Changes to a nanobody designed against a bacterial host attachment protein

The starting design was a nanobody (VHH) of 116 residues that sat against a helix near the C-terminus of its target, a bacterial host attachment protein, and reached onto the loop leading into that helix. All structures and all effects on binding described here were computed rather than measured.

Target sequence: MSRNVGLWIDHKKANIVFVMDKKVEQKLIKSNVEKQLGRFDGIRSTSPYESHLVPADDRQERDFQGHLDIYYDEVISCIHDAESILIFGPGEAKDQLRKRLEKDKLGGLVVNIETVDKMTDRQIAAKVQQYFKKI

Starting design: EVKLVESGGGLVQPGGSLRLSCAASGSILRLLEMGWYRQTPGKQRDLVADILIDGDTDYGDSVKGRFTISRDNTKNTVYLQMNSLKPEDTAVYYCYGTTFTGKSYWGQGTQVTVSS

Numbering runs sequentially along each chain and follows no antibody scheme. In the binder's CDR1, L32 lay against target Q123, A126 and K127, and E33 touched and hydrogen-bonded to Q123. In CDR2, D50 and D56 formed salt bridges with target R122, L52 rested on R122 and A126, and I53 met Q130. In CDR3, F100 leaned on target K127 and Q130, while the main chain of T101 hydrogen-bonded to that of target D117. Each new design was built on, and compared with, the best so far, called the template.

Binding-wise, the L32V variant was predicted to be impaired relative to the starting design. Leucine had spanned target Q123, A126 and K127, whereas valine kept Q123 and A126 but no longer reached K127. Valine is one carbon shorter and branches closer to the backbone, so it probably covered too little of the helix. The starting design remained the template.

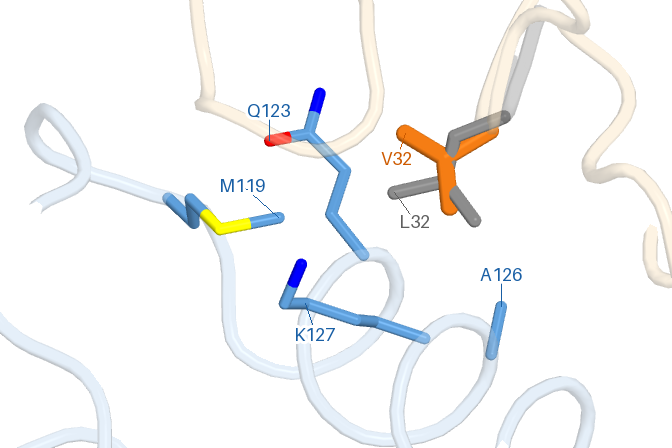
L32V beside target M119, Q123, A126 and K127, with the old side chain in gray, the new one in orange and target residues in blue. Here and below, any dashes link polar atoms that lie close in one sampled model; some don't hold up in repeat predictions, and the text doesn't count them.

With D56Y, the binder was expected to bind less tightly. The CDR2 aspartate had held target R122 through a salt bridge and a backbone hydrogen bond, and tyrosine merely lay against the arginine. Binder E33 picked up its own salt bridge to R122, but this apparently did not make up for losing the negative charge at position 56. The change was dropped.

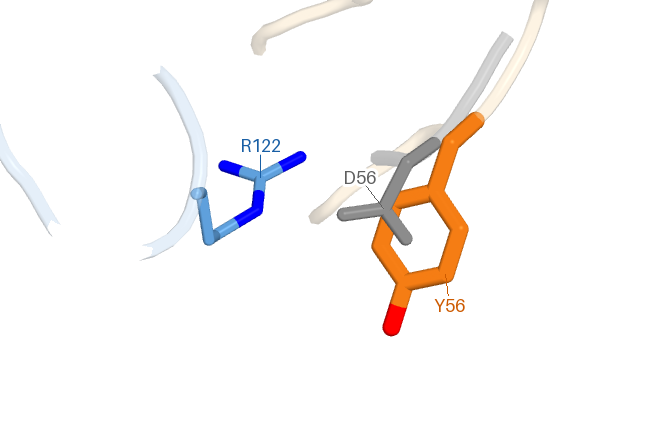
D56Y shown with target R122.

Adding E33D and G102S to the binder made predicted binding far weaker. In the template, E33 had hydrogen-bonded to target Q123, and G102 in CDR3 had skimmed target D117, K118 and M119. The variant could not be placed reliably on the target, so its contacts were unknown. The shorter acid may have fallen short of Q123, or serine may have crowded the target loop, but the effects could not be separated. Neither change was kept.

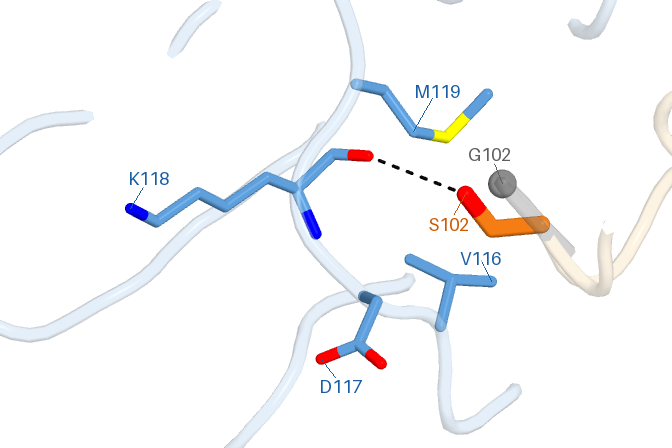
G102S next to target V116, D117, K118 and M119.

The computed effect of F100Y with K103N was strongly unfavorable for binding. Binder F100 had touched target K127 and Q130 and made a backbone hydrogen bond to K127, while K103, also in CDR3, had only grazed target D117. No dependable arrangement of the new complex emerged. Tyrosine adds a hydroxyl that is costly to bury without a partner, and asparagine removes a positive charge near an acid, so either could have mattered. The template stayed as it was.

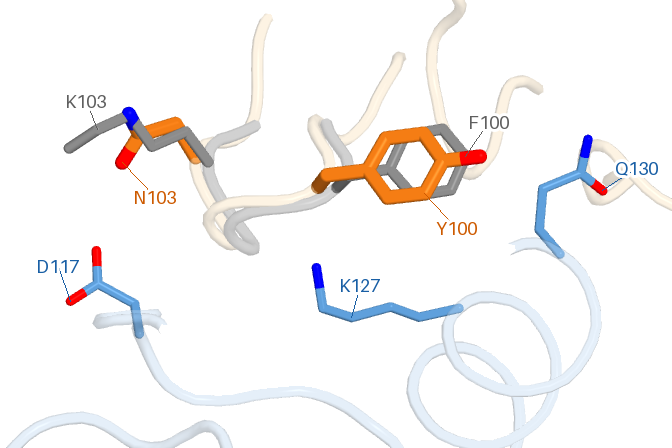
F100Y and K103N with target D117, K127 and Q130.

L29F together with D58G probably impaired binding severely, according to the prediction. Binder L29 in CDR1 had made no consistent contact with the target, and D58 in CDR2 had only brushed target R122. The variant's position on the target was uncertain, and such faint earlier contacts did not explain so large a loss. Altered loop shape or less negative charge near R122 were possible causes. Both changes were discarded.

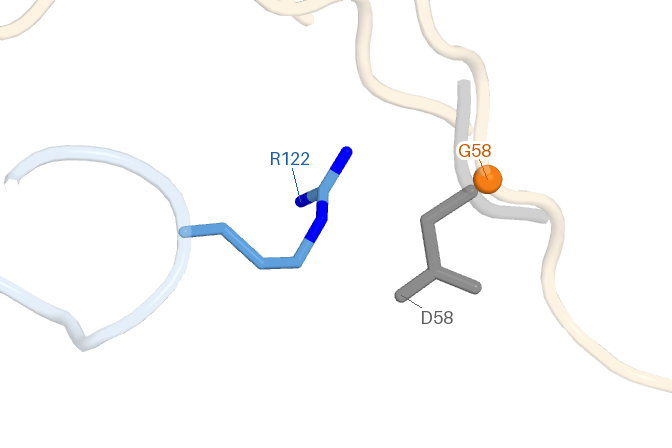
D58G near target R122, with the variant laid onto the template's pose.

Binding-wise, the L32F variant was predicted to be greatly impaired. Leucine had fitted against target Q123, A126 and K127, but with phenylalanine the binder found no well-defined placement. The rigid ring was presumably too bulky for the space over A126. Together with the valine result, this suggested a site sensitive to both size and shape, and L32 was retained.

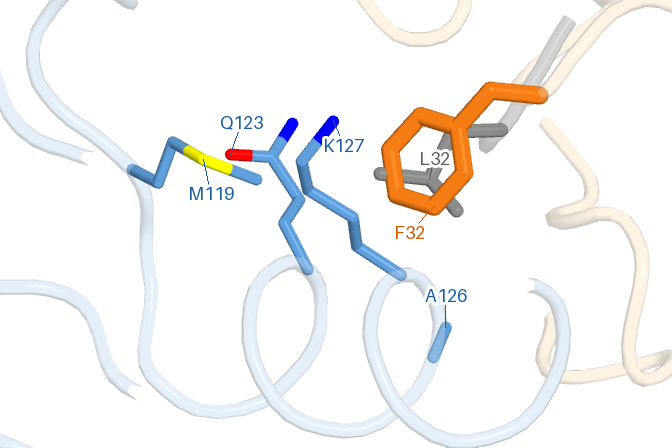
L32F among target M119, Q123, A126 and K127.

With L52P, the binder was expected to bind much less tightly. Leucine had covered target R122 and A126, and the proline variant gave no trustworthy view of the interface. Proline offers less reach, lacks a backbone NH and restricts the main chain, so it may also have distorted the stretch of CDR2 that presents D50 and D56 to the arginine. It was not carried forward.

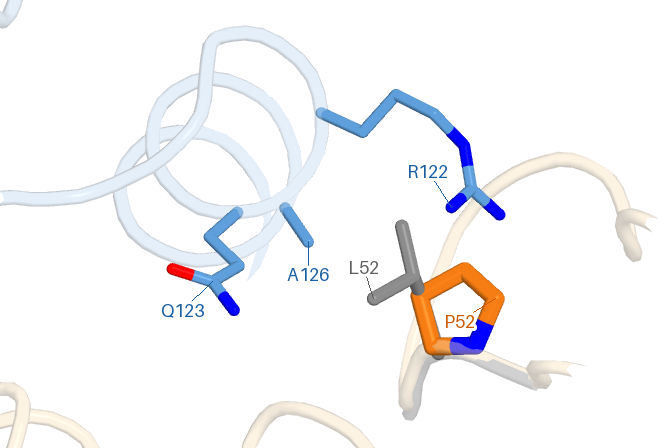
L52P overlaid on the template's pose, with target R122, Q123 and A126.

Adding D54L to the binder made predicted binding tighter. The CDR2 aspartate had made only glancing contact with target A126 and Q129, whereas leucine settled against Q129, Q130 and K133, extending the interface along the helix. Glutamine and lysine have polar tips, but their methylene groups offer a nonpolar surface, which likely suited leucine better than a short, strongly hydrated acid. This design became the template.

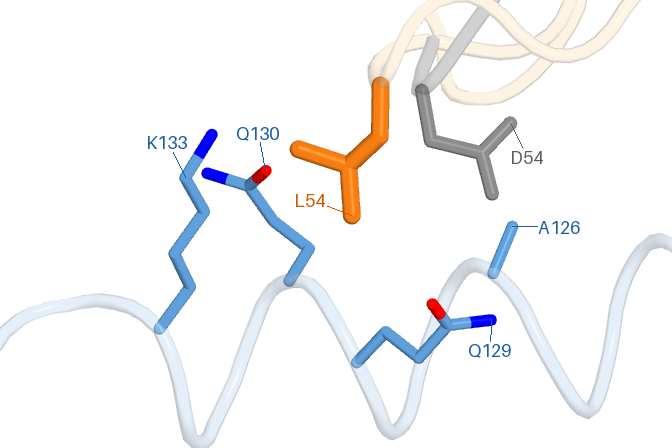
D54L alongside target A126, Q129, Q130 and K133.

The modelled effect of G102F on the new template was strongly unfavorable. Glycine had lain just within reach of target D117, K118 and M119, and with phenylalanine the complex could not be modelled with any certainty. Since this change came alone, it pointed to position 102 itself, which may have lacked room for a large side chain or needed a backbone shape that glycine adopts easily. G102 stayed.

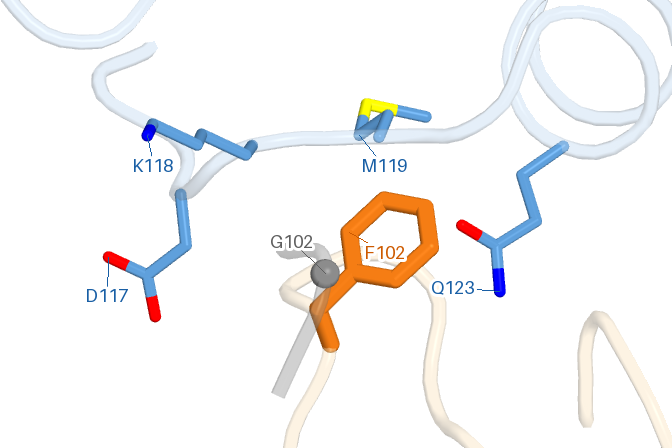
G102F with target D117, K118, M119 and Q123.

K103R probably made no real difference to predicted binding. Arginine, like the lysine before it, made only marginal contact with target D117. The swap preserved a long, positively charged side chain at the edge of the interface and appeared to add nothing, so the template kept K103.

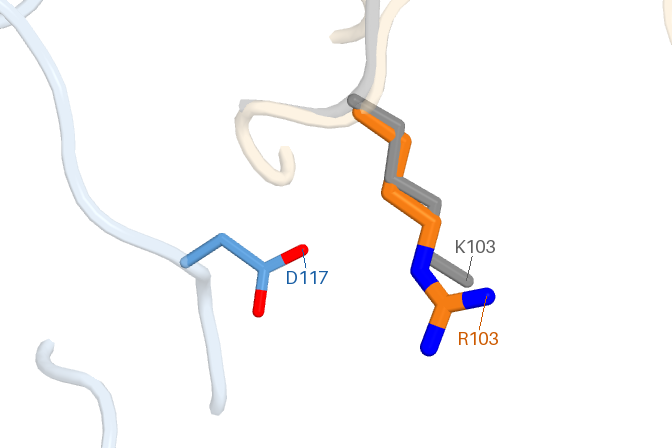
K103R near target D117.

Binding-wise, the L52F variant was computed to be essentially unchanged. Phenylalanine kept leucine's contacts with target R122 and A126 and also reached Q123, without evident benefit. Position 52 thus seemed to accept either an aliphatic or an aromatic hydrophobe, although it had not accepted proline. The template kept L52.

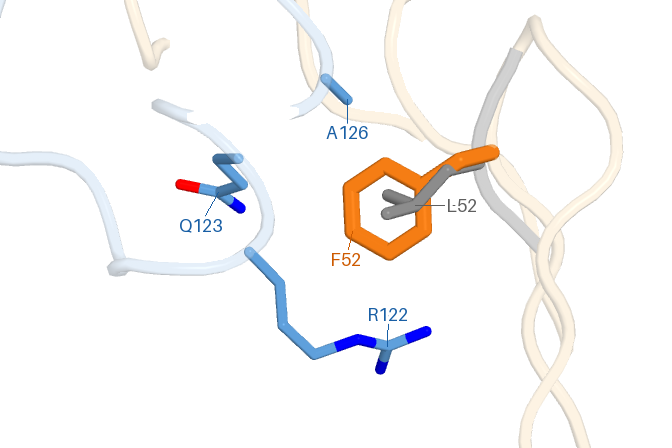
L52F against target R122, Q123 and A126.

With E33L, the binder was expected to bind more tightly. The glutamate's hydrogen bond to target Q123 disappeared and leucine only brushed that residue, but binder L52 now lay against Q123 as well. One reading was that the hydrogen bond had not repaid the cost of partly burying a charge, and that a nonpolar neighbor let L52 sit more snugly. E33L joined D54L in the template.

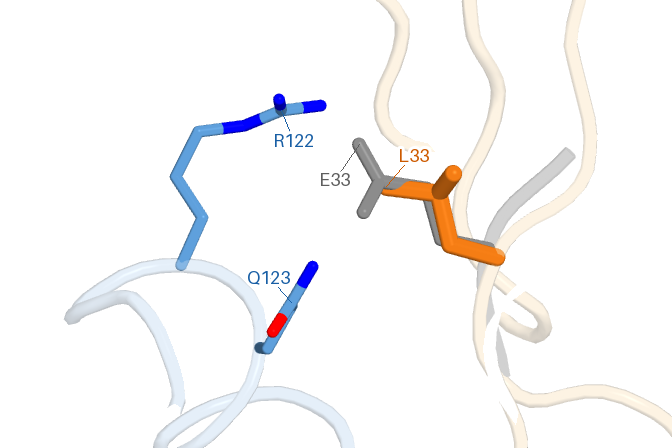
E33L shown with target R122 and Q123.

Adding L29S and T98V to the binder made modelled binding tighter. Position 29 had no lasting contact with the target as either leucine or serine, and position 98 in CDR3 only grazed target Q123 before and after, so the contacts did not explain the gain. Valine replaces threonine's hydroxyl with a methyl, and serine removes a greasy side chain from CDR1. Either might have helped the loops settle, but neither was tried alone. Both entered the template.

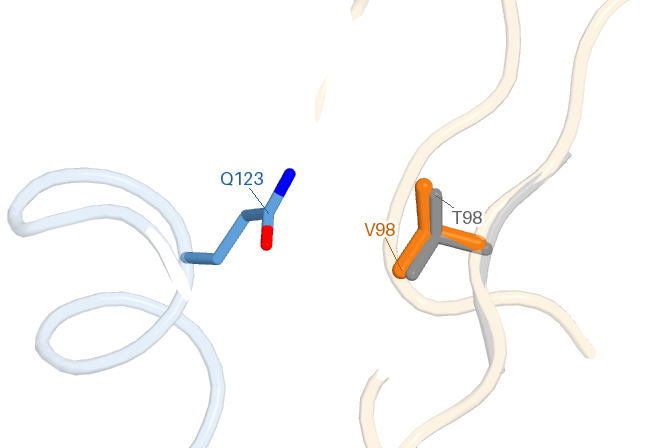
T98V beside target Q123.

The predicted effect of L54Y with T101S was unfavorable for binding. Where leucine had touched target Q129, Q130 and K133, tyrosine met only Q129. Serine preserved the main-chain hydrogen bond to target D117 but lost the contact that T101 made with target V116 in this template, and binder L52 lost its hold on Q123. Thinner packing at both ends of the site was the likely cause, though the share of each change was unknown. Neither was adopted.

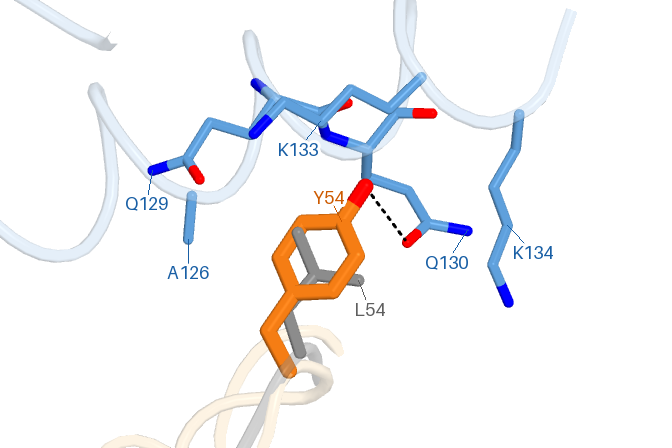
L54Y with target A126, Q129, Q130, K133 and K134.

L32M combined with D56S probably weakened binding by a wide margin, as computed. Methionine kept leucine's contacts with target Q123, A126 and K127 and added M119, but serine gave up the salt bridge to target R122 and scarcely reached it. Binder L52 also drew away from target Q123, and binder L54 from target Q130. Loss of the salt bridge would fit the D56Y result, yet other replacements of L32 had also fared poorly, so both changes remained suspect and both were left out.

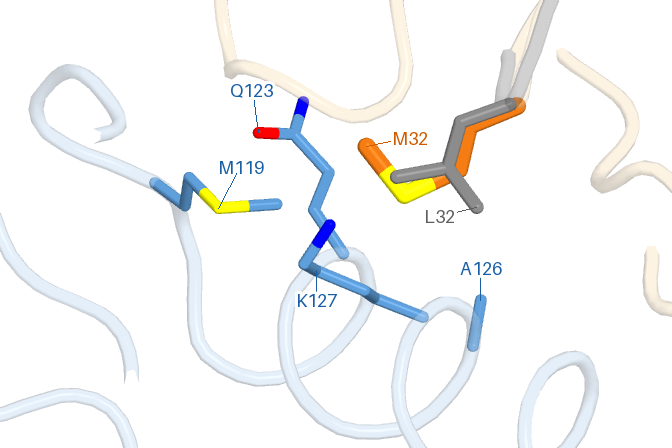
L32M among target M119, Q123, A126 and K127.

Binding-wise, the variant with F100M and G102K was predicted to be severely impaired. Binder F100 had made a backbone hydrogen bond to target K127 and rested on Q130, while G102 had lightly touched target D117, K118 and M119. The variant had no reliable placement from which to read new contacts. Losing the ring may have hurt, and lysine may have crowded the target loop, in line with the other designs that replaced G102. The template was unchanged.

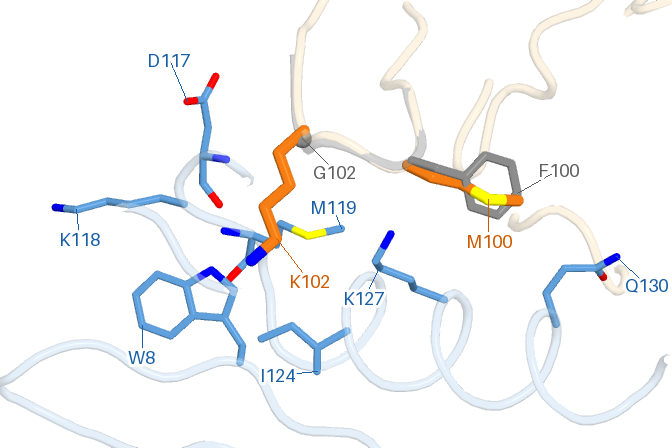
F100M and G102K laid onto the template's pose, with target residues including D117, K118, M119, K127 and Q130.

The best design overall carried L29S, E33L, D54L and T98V. It was predicted to bind far better than the starting design, and its interface was modelled with confidence.

Final design: EVKLVESGGGLVQPGGSLRLSCAASGSISRLLLMGWYRQTPGKQRDLVADILILGDTDYGDSVKGRFTISRDNTKNTVYLQMNSLKPEDTAVYYCYGVTFTGKSYWGQGTQVTVSS

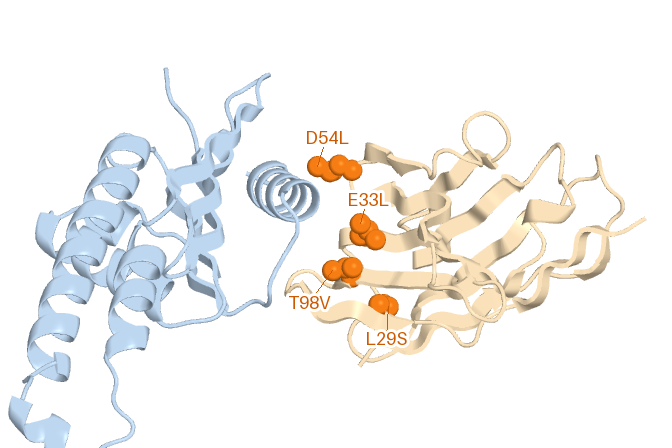
The whole final complex, with the target in pale blue, the binder in pale orange and side chains that differ from the start as orange spheres.

Against this target, the predictions favored acidic side chains at binder positions 50 and 56 to pair with target R122, and nonpolar ones along the rest of the helix. Leucine was the best residue tried at 32, over target Q123, A126 and K127, and at 54, against Q129, Q130 and K133. Position 52 took leucine or phenylalanine, and leucine was preferred to glutamate at 33. Binder I53 also touched the helix, though, like D50, it was never varied. In CDR3, the favored arrangement had F100 at target K127 and Q130, T101 against V116 with its main chain bonded to D117, glycine at 102, and lysine or arginine at 103. Binder S29 and V98 were favored as a pair, for reasons the contacts did not reveal. The predictions argued against a shorter or aromatic residue at 32, proline at 52 and loss of the acid at 56, and every design that put a side chain at 102 fared far worse.